# Mutational analysis of a minibinder against a tyrosine decarboxylase 1-like protein

The target was a tyrosine decarboxylase 1-like protein from flowering plants (Mesangiospermae), and the sequence used may represent a single domain.

Target sequence: MAKHFEDKVTMDKRFEIVVPRNFAMVCFQLLPPSVKDLEDETLRQSSELERANEINRKLLESINSTGRIYMIHAVVGGVYMIRFAVGASLAEDCHVNLAWKVVQEHAEAILKAC

The site comprised helical residues of the target (Glu41, Thr42, Arg44, Gln45, Glu48, Leu49 and Ala52), strand residues (Glu16, Ile17, Gln29, Val76, Val79 and Met81) and loop residues (Val18, Val19, Pro20, Leu31 and Gly77). The binder was a 64-residue protein with three helices.

Starting binder sequence: LSLKKLVKKFRRSLKRAKSKAEPHFMFLANRARRYARDNGASEKFLEEFKKRLERLYKELKAQQ

The predicted pose of the binder on its target:
Amino acid sequence: MAKHFEDKVTMDKRFEIVVPRNFAMVCFQLLPPSVKDLEDETLRQSSELERANEINRKLLESINSTGRIYMIHAVVGGVYMIRFAVGASLAEDCHVNLAWKVVQEHAEAILKAC
Amino acid sequence: LSLKKLVKKFRRSLKRAKSKAEPHFMFLANRARRYARDNGASEKFLEEFKKRLERLYKELKAQQ
């Protein structure tokens, strides 16, 4: 089940896996639009990290507010990541598909507001 | 699009990084690969780039 969810995330270019999957835990991030016009690499790198952290905080809040699925976060090395524990309570393929659909819908809404 | 130039640019980003934690490395690595993809890199190119970035990370960890 966790590999199934991880596969869906890796096929969507708007998202990235942040750390290698650990059995039932998938850690991922929604990516903001690139900031191509900023010439200062240090400022650009810092700005992109801050933007990524902010949109993922908003995405997680949005997902959890539905009450349909529940995910958690971690901040490690200054990186905010969304963690989905695909366990026994979500063992069926239909639950993985529902979870991914909710993530995609809420991510699309957040990216449109950017 | 030069793999050598991209790896060199990435190495510079690692030197500027405020954290050496694995999630921060992955953020920088994913950012670099996204840049390459946006500039026309093939999937074969991106796979080789990924391998080189992972090698750099292992070298960095070994020095700690």

All structures and binding outcomes below were computed, and none was measured. Each mutant was built on and compared with the parent, the best design up to that point. The first parent was the starting binder, which could not be placed on the target with confidence.

## 1. P23R

P23R, in binder helix 2, was predicted to lower affinity. It replaced a compact, rigid proline with a long, positively charged side chain. Neither form had a reliable binding mode, so contacts could not explain the loss, and the parent was retained.

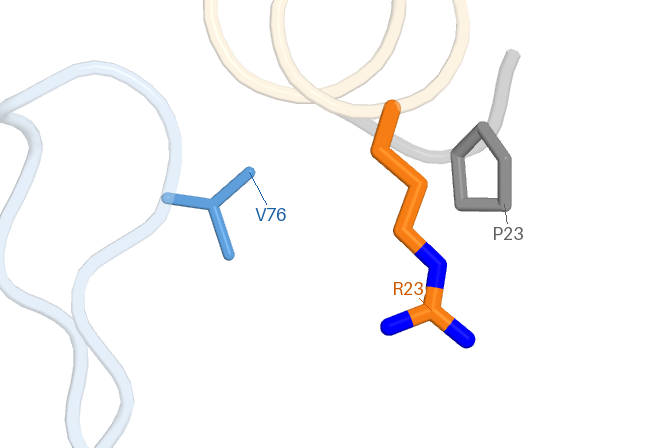
P23R near target Val76, with the old binder laid onto the new pose and, as in all close-ups, the old side chain gray, the new one orange and target residues blue. Only one of the repeated predictions is pictured each time, with dashes for its possible hydrogen bonds; the description keeps to bonds found in a majority of the models.

## 2. F27M and L28R

F27M and L28R together were predicted to make the binder less potent than the parent. These neighboring mutations in helix 2 exchanged an aromatic ring for a flexible chain and a hydrophobic residue for a charged one. Reduced nonpolar surface may have contributed, but the placement stayed uncertain and the effects could not be separated. Both were discarded.

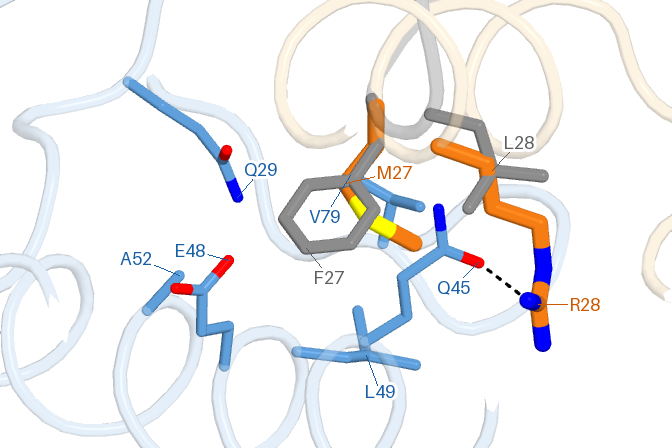
F27M and L28R with target Gln29, Gln45, Glu48, Leu49, Ala52 and Val79.

## 3. E22N and R31K

Predicted binding after E22N and R31K was weaker. In helix 2, the first removed a negative charge, while the second kept a positive charge on a group with fewer hydrogen-bond donors. No dependable interface emerged to show which mattered, and neither was kept.

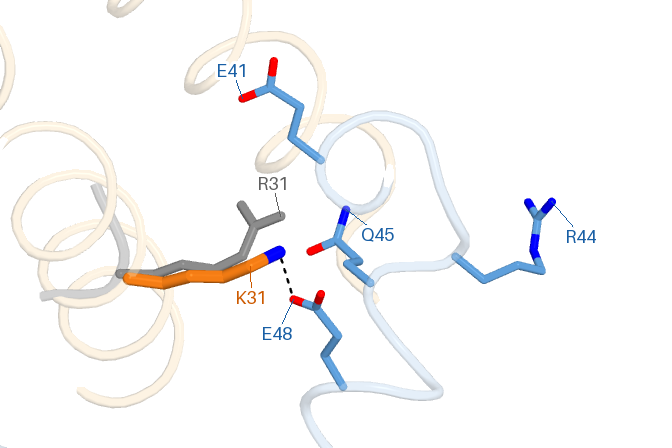
R31K with target Glu41, Arg44, Gln45 and Glu48.

## 4. E22D

The computed affinity of the E22D mutant came out about even with that of the parent. This helix 2 mutation shortened the side chain by one methylene group and preserved its charge. The binding mode remained unresolved, and the parent kept Glu22.

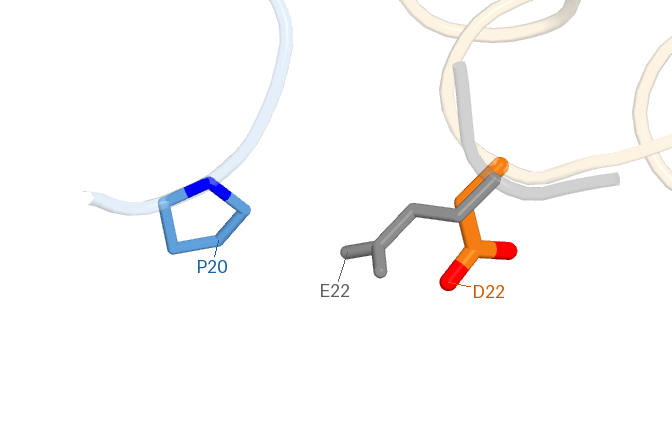
E22D with target Pro20.

## 5. A17Y and R31N

The expected effect of A17Y and R31N on affinity was detrimental. A bulky ring entered the loop between binder helices 1 and 2, and a short, neutral amide replaced Arg31 in helix 2. Both mutants that replaced Arg31 had now fared worse, but each carried a second mutation and lacked interpretable contacts. The pair was dropped.

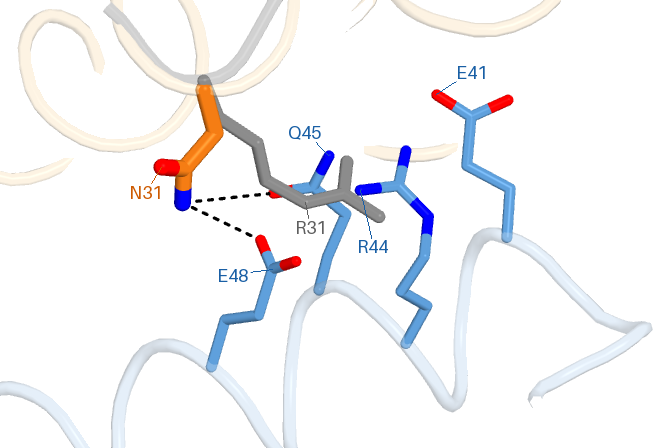
R31N with target Glu41, Arg44, Gln45 and Glu48.

## 6. F27L

With F27L, predicted binding deteriorated. Leucine kept this helix 2 position hydrophobic but was smaller and not aromatic. Because the mutation was made alone, it suggested that hydrophobicity was not sufficient here, although neither model located the binder reliably. Phe27 was retained.

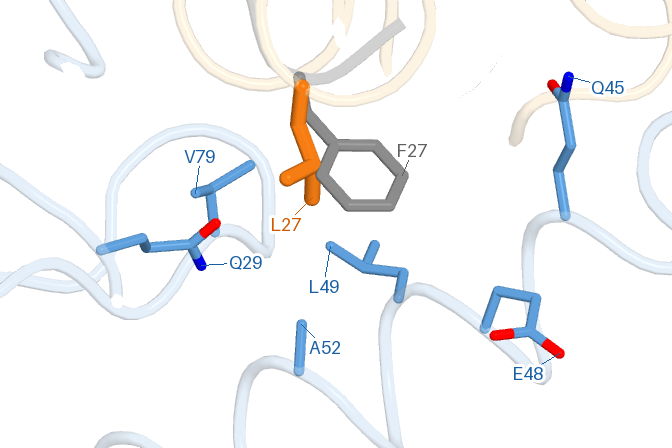
F27L with target Gln29, Gln45, Glu48, Leu49, Ala52 and Val79.

## 7. Y35F

Y35F was predicted to roughly preserve affinity. It removed a hydroxyl group from helix 2 while leaving the aromatic ring. With the placement still uncertain, no role could be assigned to that hydroxyl, and the parent was unchanged.

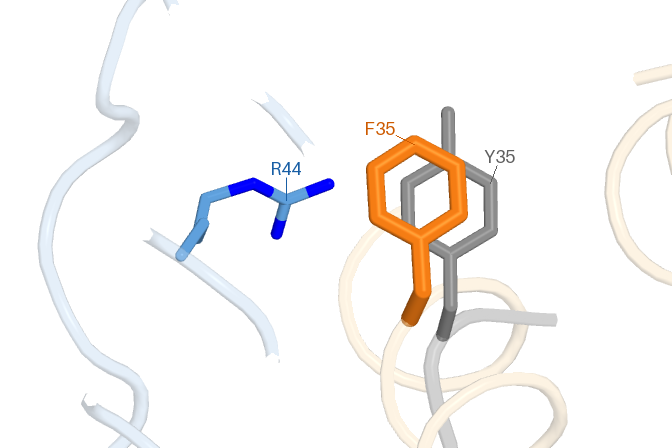
Y35F with target Arg44.

## 8. H24G and F27Y

H24G and F27Y were expected to leave the binder less potent than the parent. Both lay in helix 2, where one removed a side chain and the other added a hydroxyl to the ring. Glycine tends to destabilize helices, which is one possible cause, but there were no trustworthy contacts to support it. Neither was carried forward.

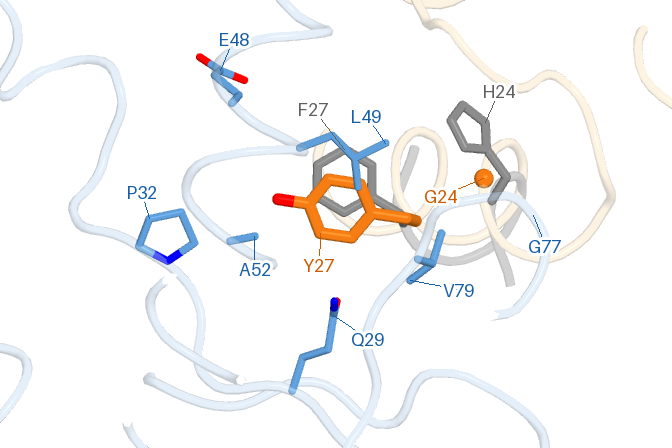
H24G and F27Y with target Gln29, Pro32, Glu48, Leu49, Ala52, Gly77 and Val79.

## 9. S13W and P23Y

Modeled binding after S13W and P23Y was weaker. Large aromatic residues replaced small ones in helices 1 and 2, respectively. As with P23R, a larger residue at position 23 accompanied a loss, although the tryptophan could also have been responsible. The binding mode stayed undefined, and the parent was retained.

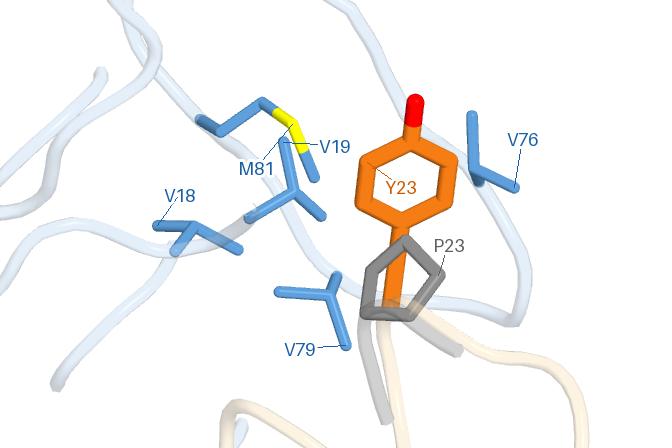
P23Y with target Val18, Val19, Val76, Val79 and Met81.

## 10. H24T and R52E

The predicted affinity of the mutant carrying H24T and R52E came out far ahead of the parent's. For the first time, the binder took up a well-defined position. Thr24, in helix 2, formed a hydrogen bond to the backbone of target Gly77, whereas Glu52, in helix 3, made no persistent target contact.

A short hydroxyl-bearing side chain may suit this loop because glycine leaves the backbone accessible. The charge reversal at position 52 could also have acted indirectly on this strongly basic binder, and neither mutation was tested alone. This mutant became the parent.

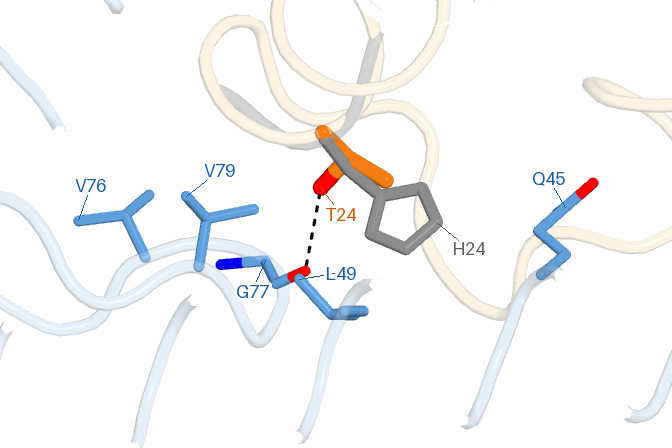
H24T with target Gln45, Leu49, Val76, Gly77 and Val79.

## 11. S13A and R16E

The predicted effect of S13A and R16E on affinity was severely detrimental. In the parent's helix 1, Ser13 hydrogen-bonded to target Gln45 through both its backbone and its side chain. Binder Arg16 lay against target Glu41, Thr42 and Gln45 and hydrogen-bonded to Thr42.

The mutant no longer had a reliable placement. Loss of the serine hydroxyl and introduction of a negative charge near target Glu41 were both plausible causes. The pair was rejected.

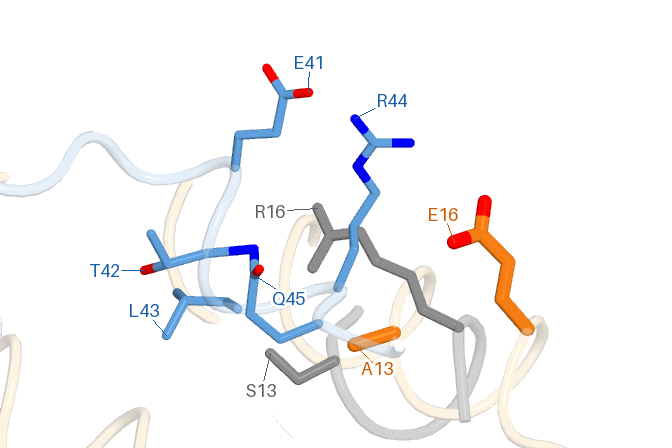
S13A and R16E with target Glu41, Thr42, Leu43, Arg44 and Gln45.

## 12. R34N

With R34N, predicted binding deteriorated sharply. Arg34, in binder helix 2, had donated a hydrogen bond to the backbone of target Pro32, and the mutant lost its defined binding mode altogether. Asparagine can also donate hydrogen bonds, so its shorter reach or lack of charge was the likely problem. Arg34 was retained.

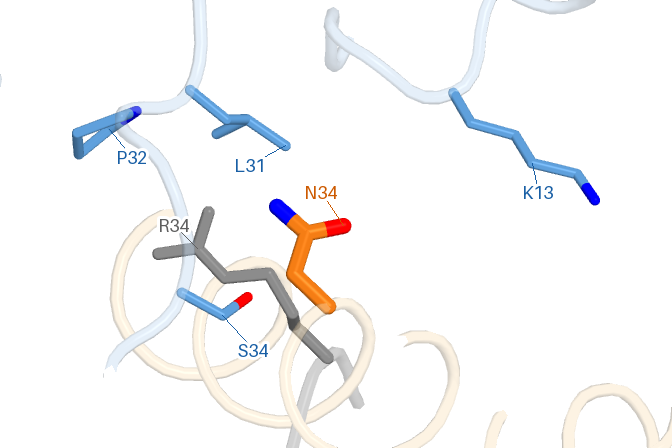
R34N with target Lys13, Leu31, Pro32 and Ser34.

## 13. M26Y and F27L

M26Y and F27L were predicted to lower affinity greatly. In the parent's helix 2, Met26 rested against target Val18 and Phe27 against target Leu49, but the mutant could not be positioned with confidence. Tyrosine may have crowded the valine-containing loop, while leucine may have covered too little of the target helix. The latter agreed with the earlier loss for F27L alone, though the shares here were unknown. Both were discarded.

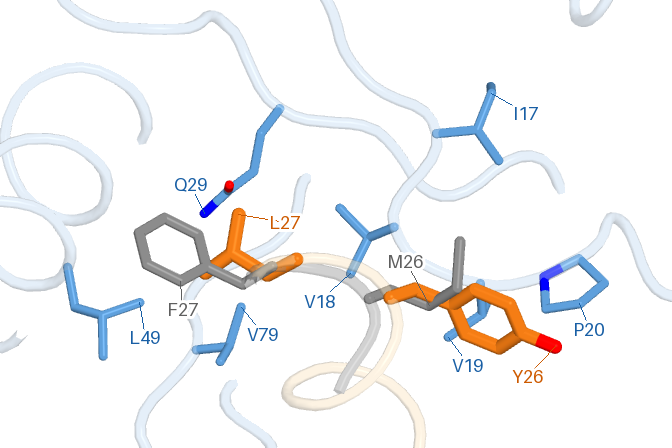
M26Y and F27L with target Ile17, Val18, Val19, Pro20, Gln29, Leu49 and Val79.

## 14. L53Q

L53Q was expected to make the binder more potent than the parent. Neither leucine nor glutamine at this helix 3 position made lasting contact with the target, but the interface shifted elsewhere. Binder Arg16 gained a salt bridge with target Glu41 and a hydrogen bond to Gln45, and binder Arg34 came to lie against target Glu16. The hydrogen bonds from the Ser13 side chain to target Gln45 and from Arg34 to the target Pro32 backbone were lost.

The polar substitution may have adjusted how the binder's helices sat together, although the contacts did not establish a mechanism. This mutant became the parent.

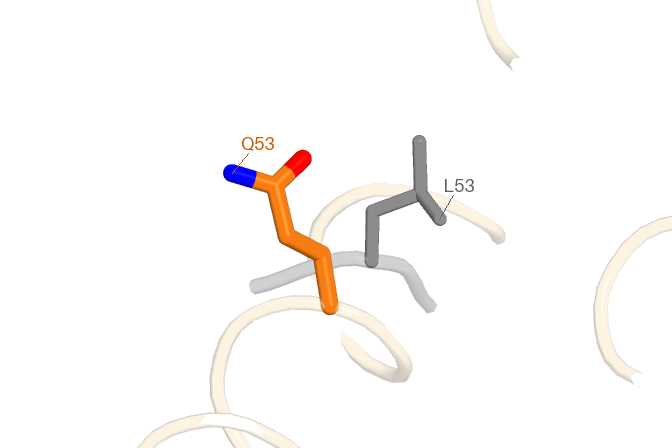
L53Q, with no target residue close enough to be drawn.

## 15. R16E

Predicted binding after R16E was much weaker. Arg16, in binder helix 1, had contacted target Glu41, Thr42 and Gln45, with a salt bridge to the first and a hydrogen bond to the last. The glutamate made only a hydrogen bond to Thr42, and a new hydrogen bond from binder Arg31 to target Gln45 evidently did not compensate.

Replacing an attractive charge pair with a repulsive one probably drove the loss. The result also suggested that R16E could have accounted for much of the decline in mutant 11. Arg16 was retained.

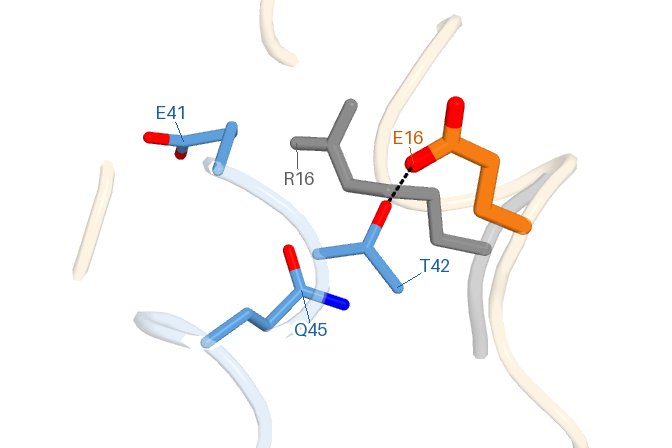
R16E with target Glu41, Thr42 and Gln45.

## 16. M26L and F27W

The computed affinity of the mutant carrying M26L and F27W came out ahead of the parent's. In helix 2, position 26 moved its contact from target Val18 to Val19. Phe27 had rested on target Leu49, whereas Trp27 spanned Glu48, Leu49 and Val79 and hydrogen-bonded to Gln29. Contacts from binder Glu22 to target Val19 and from binder Pro23 to target Val79 were lost.

The indole probably suited this mixed surface by combining a broad nonpolar face with a hydrogen-bond donor. That reading was compatible with the losses in mutants bearing the smaller methionine, leucine or tyrosine, but the contribution of Leu26 was not separated. Both mutations entered the parent.

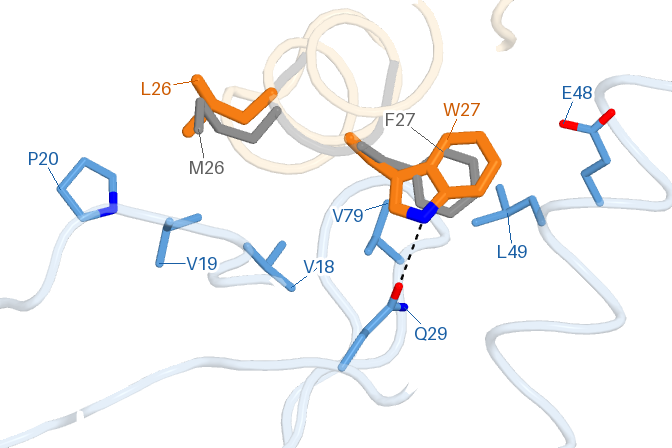
M26L and F27W with target Val18, Val19, Pro20, Gln29, Glu48, Leu49 and Val79.

## 17. A21I and N30I

The expected effect of A21I and N30I on affinity was strongly detrimental. Ala21, in the binder loop before helix 2, had only grazed target Val76 and Gly77. Asn30, in helix 2, had lain against target Glu16 and hydrogen-bonded to the backbone of Ile17.

The mutant's binding mode was unresolved. An isoleucine side chain cannot replace the Asn30 hydrogen bond, and extra bulk at position 21 may have crowded the target, so either could have been responsible. Neither was kept.

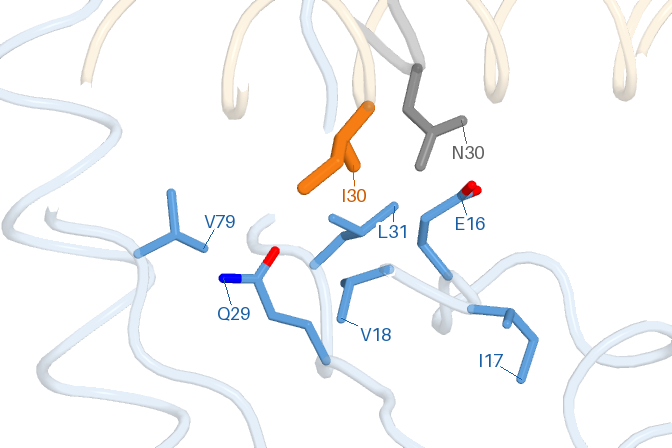
N30I with target Glu16, Ile17, Val18, Gln29, Leu31 and Val79.

## Final design and preferences of the site

The best design was mutant 16, which carried H24T, M26L, F27W, R52E and L53Q. It had a confidently modeled interface and was predicted to bind far better than the starting binder.

Final binder sequence: LSLKKLVKKFRRSLKRAKSKAEPTFLWLANRARRYARDNGASEKFLEEFKKEQERLYKELKAQQ

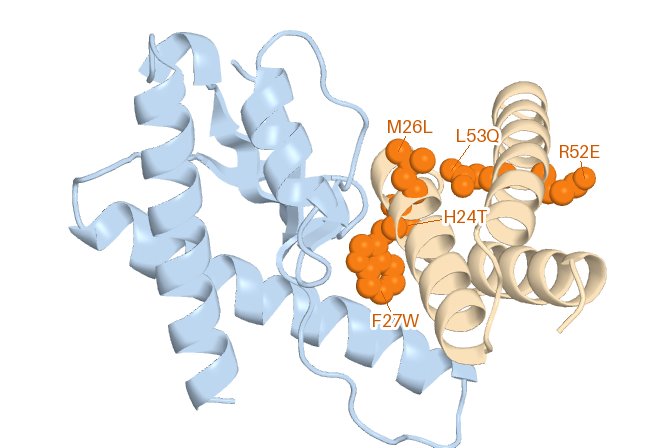
The whole final complex, with the target pale blue, the binder pale orange and side chains that differ from the start as orange spheres.

The predictions favored a nonpolar center on binder helix 2. Trp27 covered target Leu49 and Val79 while bonding to Gln29, Leu26 met Val19, and the compact Pro23 fitted against Val19, Val76 and Met81. Short polar side chains engaged the target backbone, Thr24 at Gly77 and Asn30 at Ile17. Most of these preferences were inferred from contacts and paired mutations.

Around this center, the models favored long, positively charged side chains. Binder Lys9 and Arg16 formed salt bridges with target Glu41, Arg31 with Glu41 and Glu48 despite the nearby positive charge of target Arg44, and Arg34 with target Glu16. Single mutations supported the arginines at positions 16 and 34 most directly. Glu52 and Gln53 were favored without steady target contacts, the former only together with Thr24.

The predictions argued against a negative charge at binder position 16, a short neutral residue at 34, leucine at 27 and arginine at 23. With less certainty, because the mutations came in pairs, they also disfavored bulky residues at 13, 21 and 26, glycine at 24, a nonpolar residue at 30 and replacement of Arg31.